Side-chain swaps in a minibinder against a Stenotrophomonas DUF4304 domain-containing protein

Target sequence: MKGYDCVKTPGQLMAISIKKVLLPALRQLGFGGSGVAHFVRASDAHRDFLSIQYWTYGGSFILEFSRVPAAWVDPESGEAPKRVFETDPLLRKRLIDTEQHKDFRGFSFKDFGSEQSRYDQLAASVVALLPQIEAWLEDGIQGPNIH

Starting binder, 88 residues: MLKNLKAERLSPDDFLVSFEDDDYIYYQYIFLMEFDKNGLPKKFFLNGSVEINKKTGKRIRRGKSRFSRKELEELVKAAFEEYLKTQQ

The predicted pose of the binder on its target:
Amino acid sequence: MKGYDCVKTPGQLMAISIKKVLLPALRQLGFGGSGVAHFVRASDAHRDFLSIQYWTYGGSFILEFSRVPAAWVDPESGEAPKRVFETDPLLRKRLIDTEQHKDFRGFSFKDFGSEQSRYDQLAASVVALLPQIEAWLEDGIQGPNIH
Amino acid sequence: MLKNLKAERLSPDDFLVSFEDDDYIYYQYIFLMEFDKNGLPKKFFLNGSVEINKKTGKRIRRGKSRFSRKELEELVKAAFEEYLKTQQ
């Protein structure tokens, strides 16, 4: 039985919860994509980009997002952006956790251990903040978790 | 080898770190999460990079840096050391 040595890392557990809890909520808002980290939502007027960014040293993540006009292309390359980092950095904002944390203000799962439910709860808390992204993109209203 | 290191504030939490070698100009877009006690970056996200080929003028946008994380941290720190001098 090979499963007895199959201990998931915190990053793997977080990714499971993101796929199960956060991604369906993003898709309900119209964000699509072939992967699990970069998303696009398009309308007649604009295209919205969103990415889930893990911190390099692990234990936390943030969401980064941007809106451009539907026909916008990079004036230097002539190419339409495919991901948030191909948009103007000045148009980008992030959804972060405003509570203090040992490492920094990202959504932290450091020291969560092996209990999948803790990771599910964090993902659900991010879902509860998604309306702040919509308020920013639609009306420029900067909620407390938008930086 | 790398020269003209500087940092420029773009927003309350966003900085543009730039530097160059003989062939390229490099821009690193930094979302700064925490400063240390000396005002230098302690924790940051790289939100993307741009490289400009000096010979052709071609721009390449990336989600990652050409530099390793360790190299990027050293370059960002050096750029902020220069930035702080200009703030005095």

The binder lays its strands across a largely hydrophobic target patch that includes W55, I62, I96 and F104. Charged target residues such as D74, E76, R94 and R105 lie around it, and the binder's helix meets the target loop at T56 and Y57. All structures and binding outcomes here are computed predictions, and none is an assay result. Each candidate is made from the running best, initially the starting binder, and compared with it.

The first candidate is E73W. Binder E73, in the helix, hydrogen-bonds to target Y57 and rests against it. Does this variant retain less affinity than the running best? Yes, it is predicted to retain less. No reliable bound arrangement emerges, but a bulky indole probably cannot replace the carboxylate as a partner for the tyrosine.

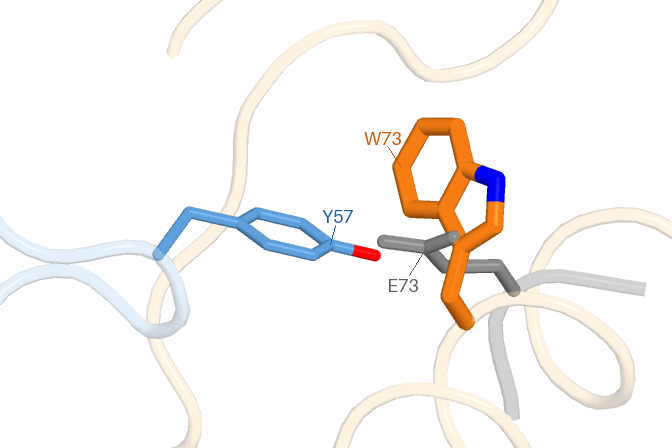
E73W beside target Y57, with the old side chain gray, the new one orange and target residues blue. The close-ups each come from a single predicted structure, whose polar contacts are dashed; the discussion ignores those that don't recur across predictions.

E34K reverses the charge of a strand residue that only grazes target D103 and F104. Is it correct to say that it outperforms the running best? Incorrect; predicted binding is about on par, and E34 stays. The lysine lies against target D103 without forming a salt bridge, which suggests that charge alone counts for little here.

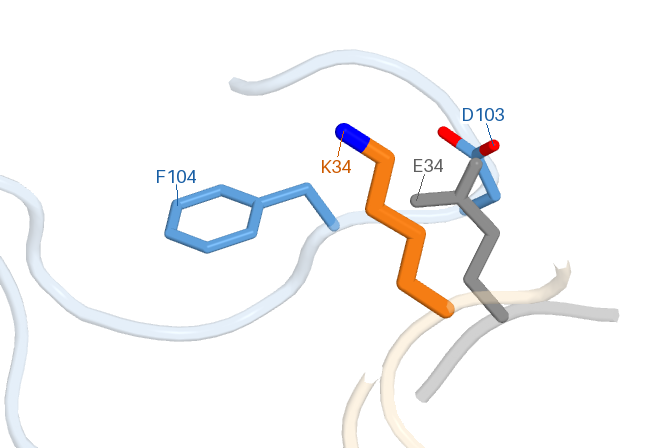
E34K with target D103 and F104.

F45K replaces a strand phenylalanine that nestles against target Q53, Y54, W55 and I62. Does it damage the interface? Yes, predicted binding suffers, and the complex cannot be modelled with confidence. Lysine likely gives up the ring's packing while bringing a charge into a greasy site.

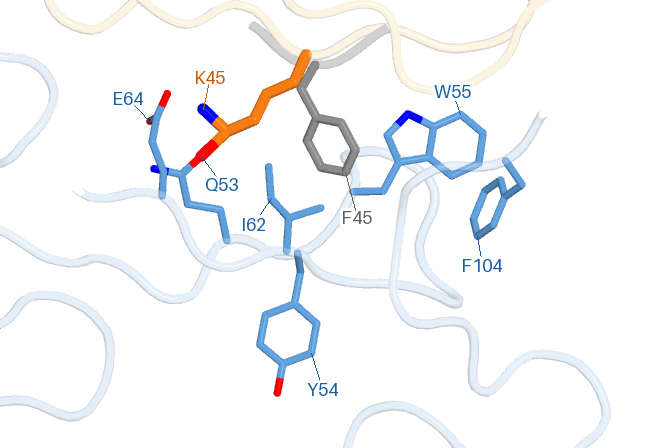
F45K among target Q53, Y54, W55, I62, E64 and F104.

Next come E34Q and G63P. Binder E34 skims target D103 and F104, while G63, in a loop, hardly reaches target F85. Should we expect a boost? Yes, a boost is predicted, and both swaps enter the running best. Q34 leans on target D103 and hydrogen-bonds to its backbone, and P63 sits against target F85. The amide supplies a donor and the proline a nonpolar face, though their contributions cannot be separated.

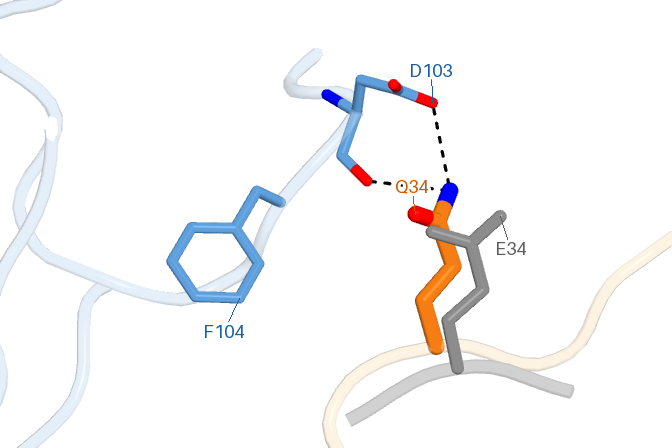
E34Q with target D103 and F104.

Consider F31L with K43R. Binder F31 fits among target I62, R94, I96 and H147, and K43 lies along target W55 and F104. How does binding fare? It is predicted to be severely impaired, with no dependable placement of the binder. Leucine may underfill the ring's space, or arginine may sit poorly on the aromatics.

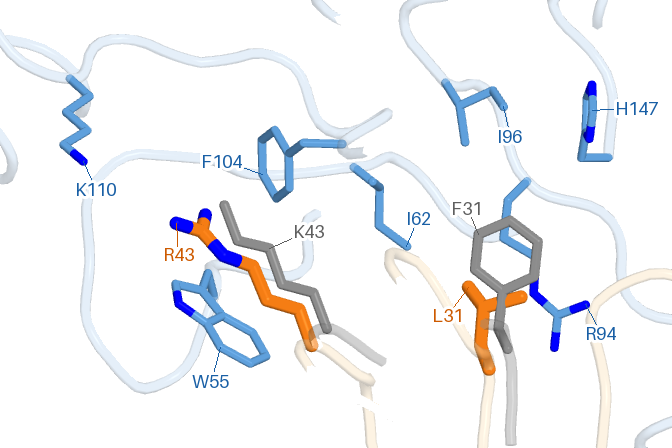
F31L and K43R with target W55, I62, R94, I96, F104, K110 and H147.

Now take K43Y with N47Q. Binder K43 contacts target W55 and F104; N47, on the same strand, hydrogen-bonds to target E64 and, through its backbone, to R92. Does this variant retain less affinity? No, it is predicted to hold more, and both swaps are kept. Y43 covers target W55, F104 and D103. Q47 keeps the backbone bond, rests on target E64 and hydrogen-bonds to Q53. An aromatic partner for aromatics and a longer amide plausibly outweigh the loss of binder L10's contact with target L90 and binder F45's with target Y54.

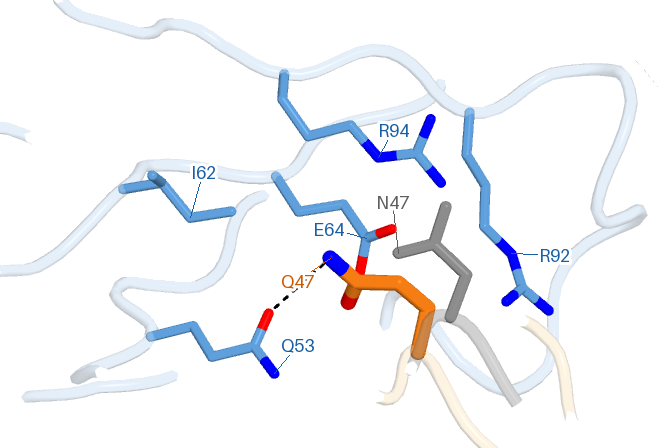
N47Q with target Q53, I62, E64, R92 and R94.

F31A with E73L changes both the ring held among target I62, R94, I96 and H147 and the glutamate bonded to target Y57. Does it outperform the running best? No, it is predicted to underperform badly, and no credible complex results. Alanine would leave a cavity and leucine's side chain cannot hydrogen-bond, so either could be responsible.

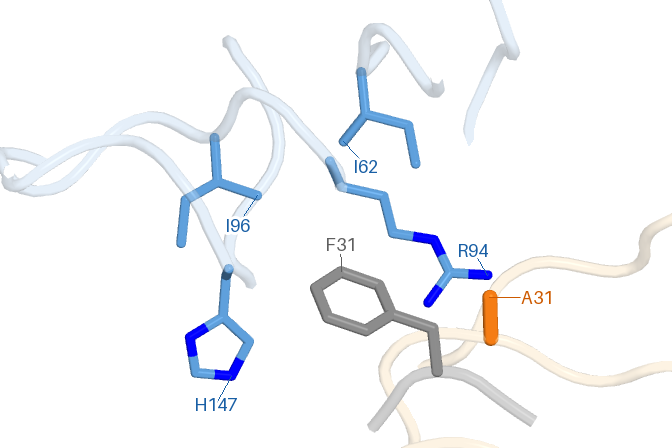
F31A with target I62, R94, I96 and H147.

Q47L replaces the glutamine that bonds to target Q53, touches E64 and makes a backbone bond to R92. Does it damage the interface? Yes, predicted binding suffers. Leucine keeps the backbone bond and shifts onto target R94, and binder L10 regains target L90, but the Q53 and E64 contacts disappear. With this swap made alone, the inference is that these polar neighbours favor an amide.

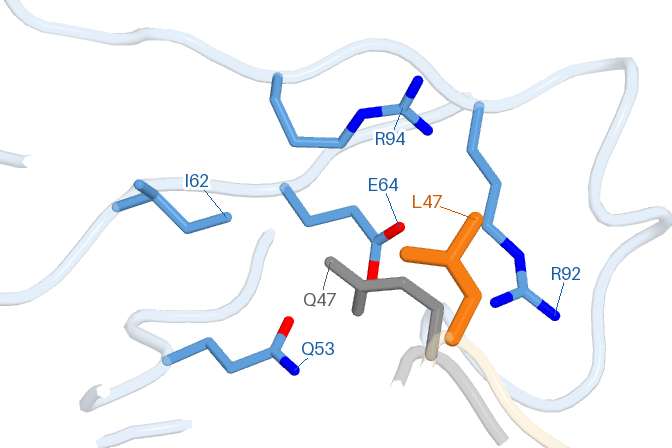
Q47L with target Q53, I62, E64, R92 and R94.

In F31Y with L46F, a hydroxyl joins the ring lodged among target I62, R94, I96 and H147, and a ring replaces a leucine whose backbone bonds to target Q53. Should we expect a boost? No, expect a steep decline in modelled binding. F46 keeps the backbone bond, but Y31 loses target I96 and H147. Binder D13 also loses its bond to target H147, and binder Q47 leaves target E64. The hydroxyl may not fit, although F46 could also disturb the binder's fold.

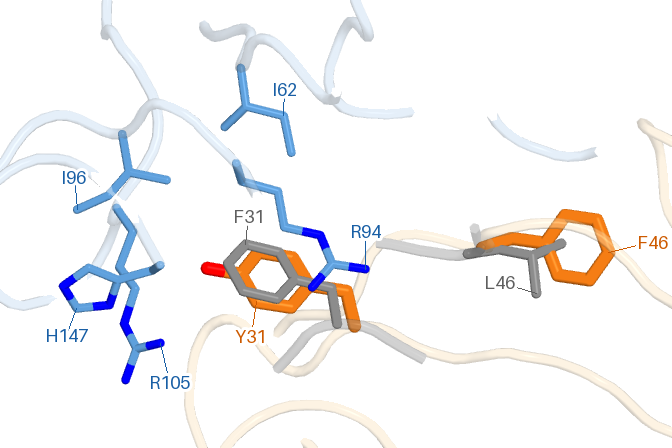
F31Y and L46F with target I62, R94, I96, R105 and H147.

The next candidate pairs D13S with K42R. Binder D13, in a loop, hydrogen-bonds to target H147, and K42 forms a salt bridge with target D103. What happens to binding? It is predicted to be impaired. S13 bonds to target H147 and R105, but R42 finds no lasting partner, and nearby packing is reshuffled, with binder Y43 leaving target D103. The lost salt bridge may cost more than the serine gains.

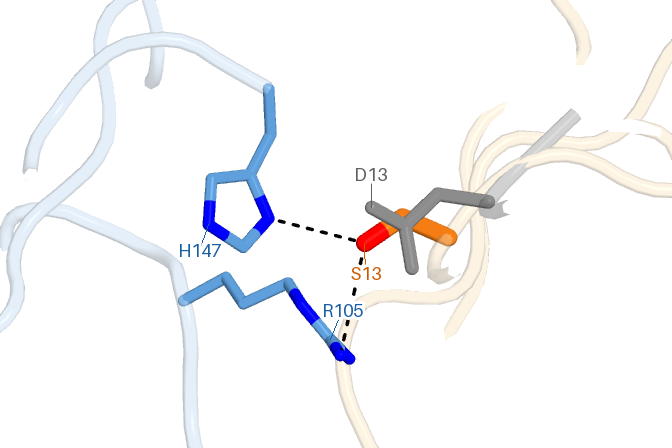
D13S with target R105 and H147.

R69H and E73D both alter the helix, where binder R69 lies on target T56 and Y57, and E73 both bonds to and leans on Y57. Does this variant retain less affinity? Yes, much less is predicted. H69 touches the same residues, while D73 keeps the hydrogen bond but loses the packing, and binder Q47 slips off target E64. Shorter side chains may span this gap poorly, though the contacts only partly explain so large a drop.

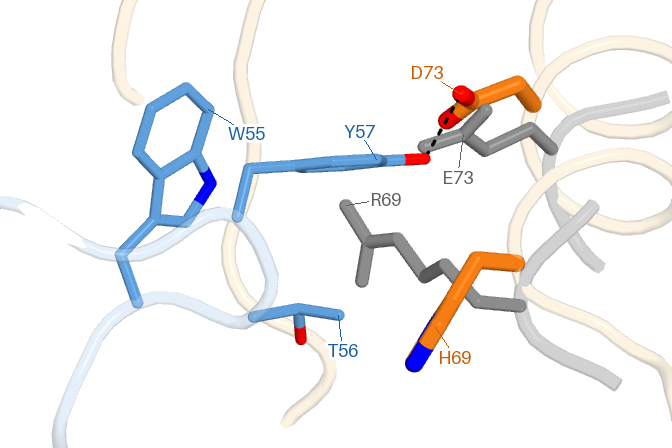
R69H and E73D with target W55, T56 and Y57.

Consider R61E with P63K. Binder R61 forms a salt bridge with target D74 and rests on F85 and E86, while P63 also meets F85. Does the pair outperform the running best? No, its predicted binding falls far short. E61 now sits near target D74, and K63, still touching F85, approaches target R83. Both put like charges together, and the repulsion probably compounds the lost salt bridge.

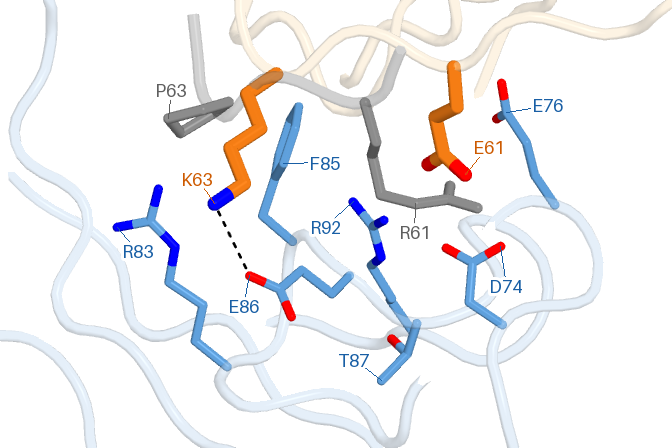
R61E and P63K with target D74, E76, R83, F85, E86, T87 and R92.

L32I changes a strand residue with no persistent contact with the target. Does it damage the interface? No, it is predicted to benefit binding, and I32 joins the running best. It only brushes target R105, so contacts do not explain the gain. Beta-branched isoleucine suits strands and may steady the one carrying binder F31 and M33.

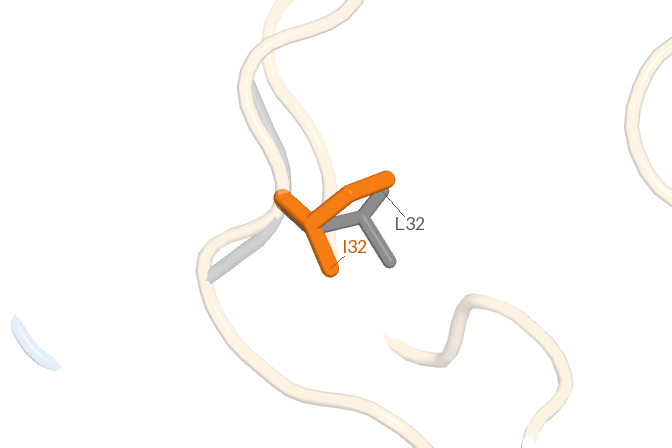
L32I, with no target residue near enough to be drawn.

R59K with R61P replaces two strand arginines. Binder R59 makes a salt bridge with target E76; R61 makes one with target D74, touches F85 and E86, and lies near the like-charged R92. Should we expect a boost? No, a large decline is predicted. K59 touches target E76 without the bridge, and P61 has no stable contact. Losing these charge pairs is the likely cause, and proline may also distort the strand.

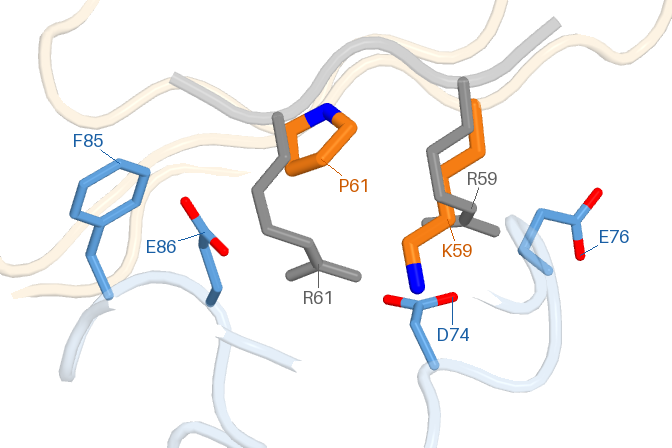
R61P and R59K with target D74, E76, F85 and E86.

Next are M33L and P63L. Binder M33 lies against target I96, F104 and R105, with a backbone bond to R105, and P63 rests on target F85. How does binding fare? It is predicted to be greatly impaired. L33 keeps the bond but trades target I96 for G106. L63 still touches target F85, while binder R61 no longer does. Methionine's reach or proline's rigidity may matter, but such modest contact changes leave the size of the loss unexplained.

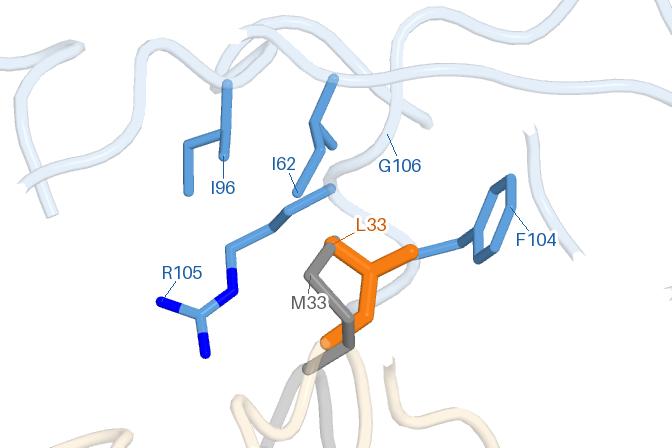
M33L with target I62, I96, F104, R105 and G106.

F31W with M33D alters the ring among target I62, R94, I96 and H147 and the methionine against target I96, F104 and R105. Does this variant retain less affinity? Yes, far less is predicted, and its position on the target is uncertain. Tryptophan may be too large, and aspartate would put a charge against nonpolar surface.

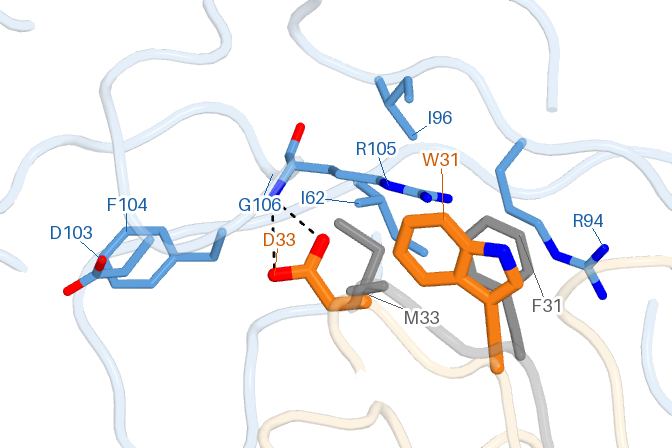
M33D and F31W with target I62, R94, I96, D103, F104, R105 and G106.

Now take Q34E with R59D. In the current model, binder Q34 only skims target D103 and F104, and R59 pairs with target E76. Does the variant outperform the running best? No, it is predicted to do much worse. E34 settles on target F104, while D59 faces the like charge of target E76. Repulsion in place of a salt bridge seems the stronger explanation, although neither swap is tested alone.

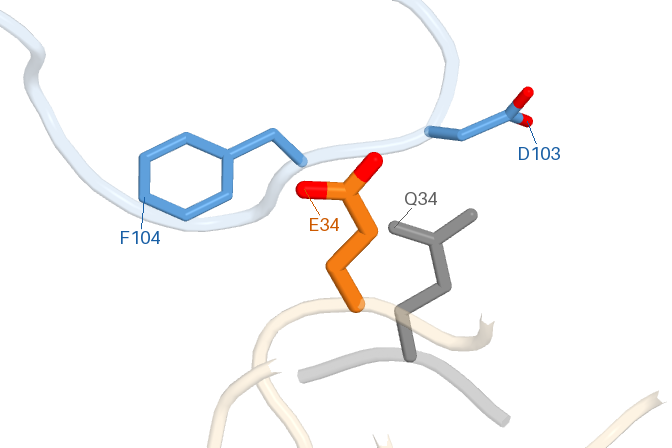
Q34E with target D103 and F104.

F31I with Y43Q replaces the rings that meet target I62, R94, I96 and H147 on one side and target W55, D103 and F104 on the other. Does this damage the interface? Yes, predicted binding suffers greatly, and no trustworthy complex is obtained. Smaller, nonaromatic side chains probably cover these surfaces poorly.

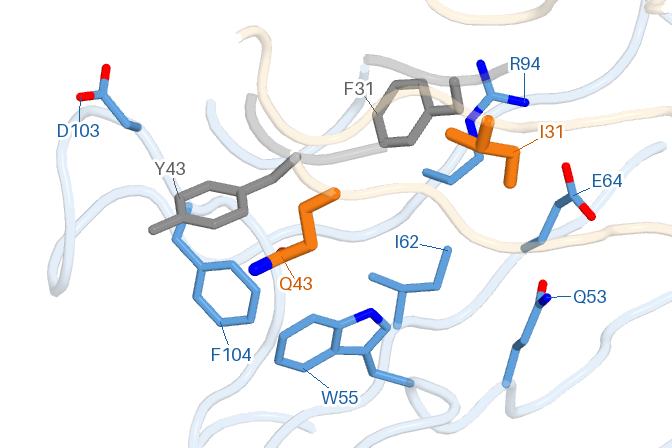
F31I and Y43Q with target Q53, W55, I62, E64, R94, D103 and F104.

The best design overall carries L32I, E34Q, K43Y, N47Q and G63P. It is predicted to bind far better than the start, with a confidently modelled interface.

Final binder: MLKNLKAERLSPDDFLVSFEDDDYIYYQYIFIMQFDKNGLPKYFFLQGSVEINKKTGKRIRRPKSRFSRKELEELVKAAFEEYLKTQQ

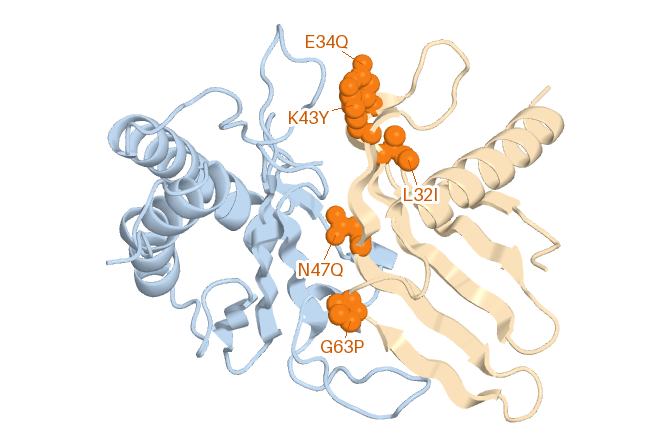
The final complex, with the target pale blue, the binder pale orange and side chains that differ from the start shown as orange spheres.

For this target, the predictions favor a nonpolar, aromatic centre: binder F31, M33, Y43 and F45 covering target W55, I62, I96 and F104. Every candidate replacing F31 fares far worse, whether the new residue is smaller or larger, though each also carries another swap. Beside this centre, the predictions favor glutamine at binder position 47 to reach target Q53, and isoleucine at 32, perhaps for strand support. Q34 and P63 are supported as a pair.

At the rim, they favor keeping binder R59 and R61 opposite target E76 and D74, and the long R69 and E73 against target Y57. The final model also pairs binder D13 and D14 with target R105 and R94. The changes to avoid, on these predictions, are charge in the nonpolar centre, acids facing the target's acidic loop, and hydrophobic replacements for the hydrogen-bonding side chains at binder positions 47 and 73.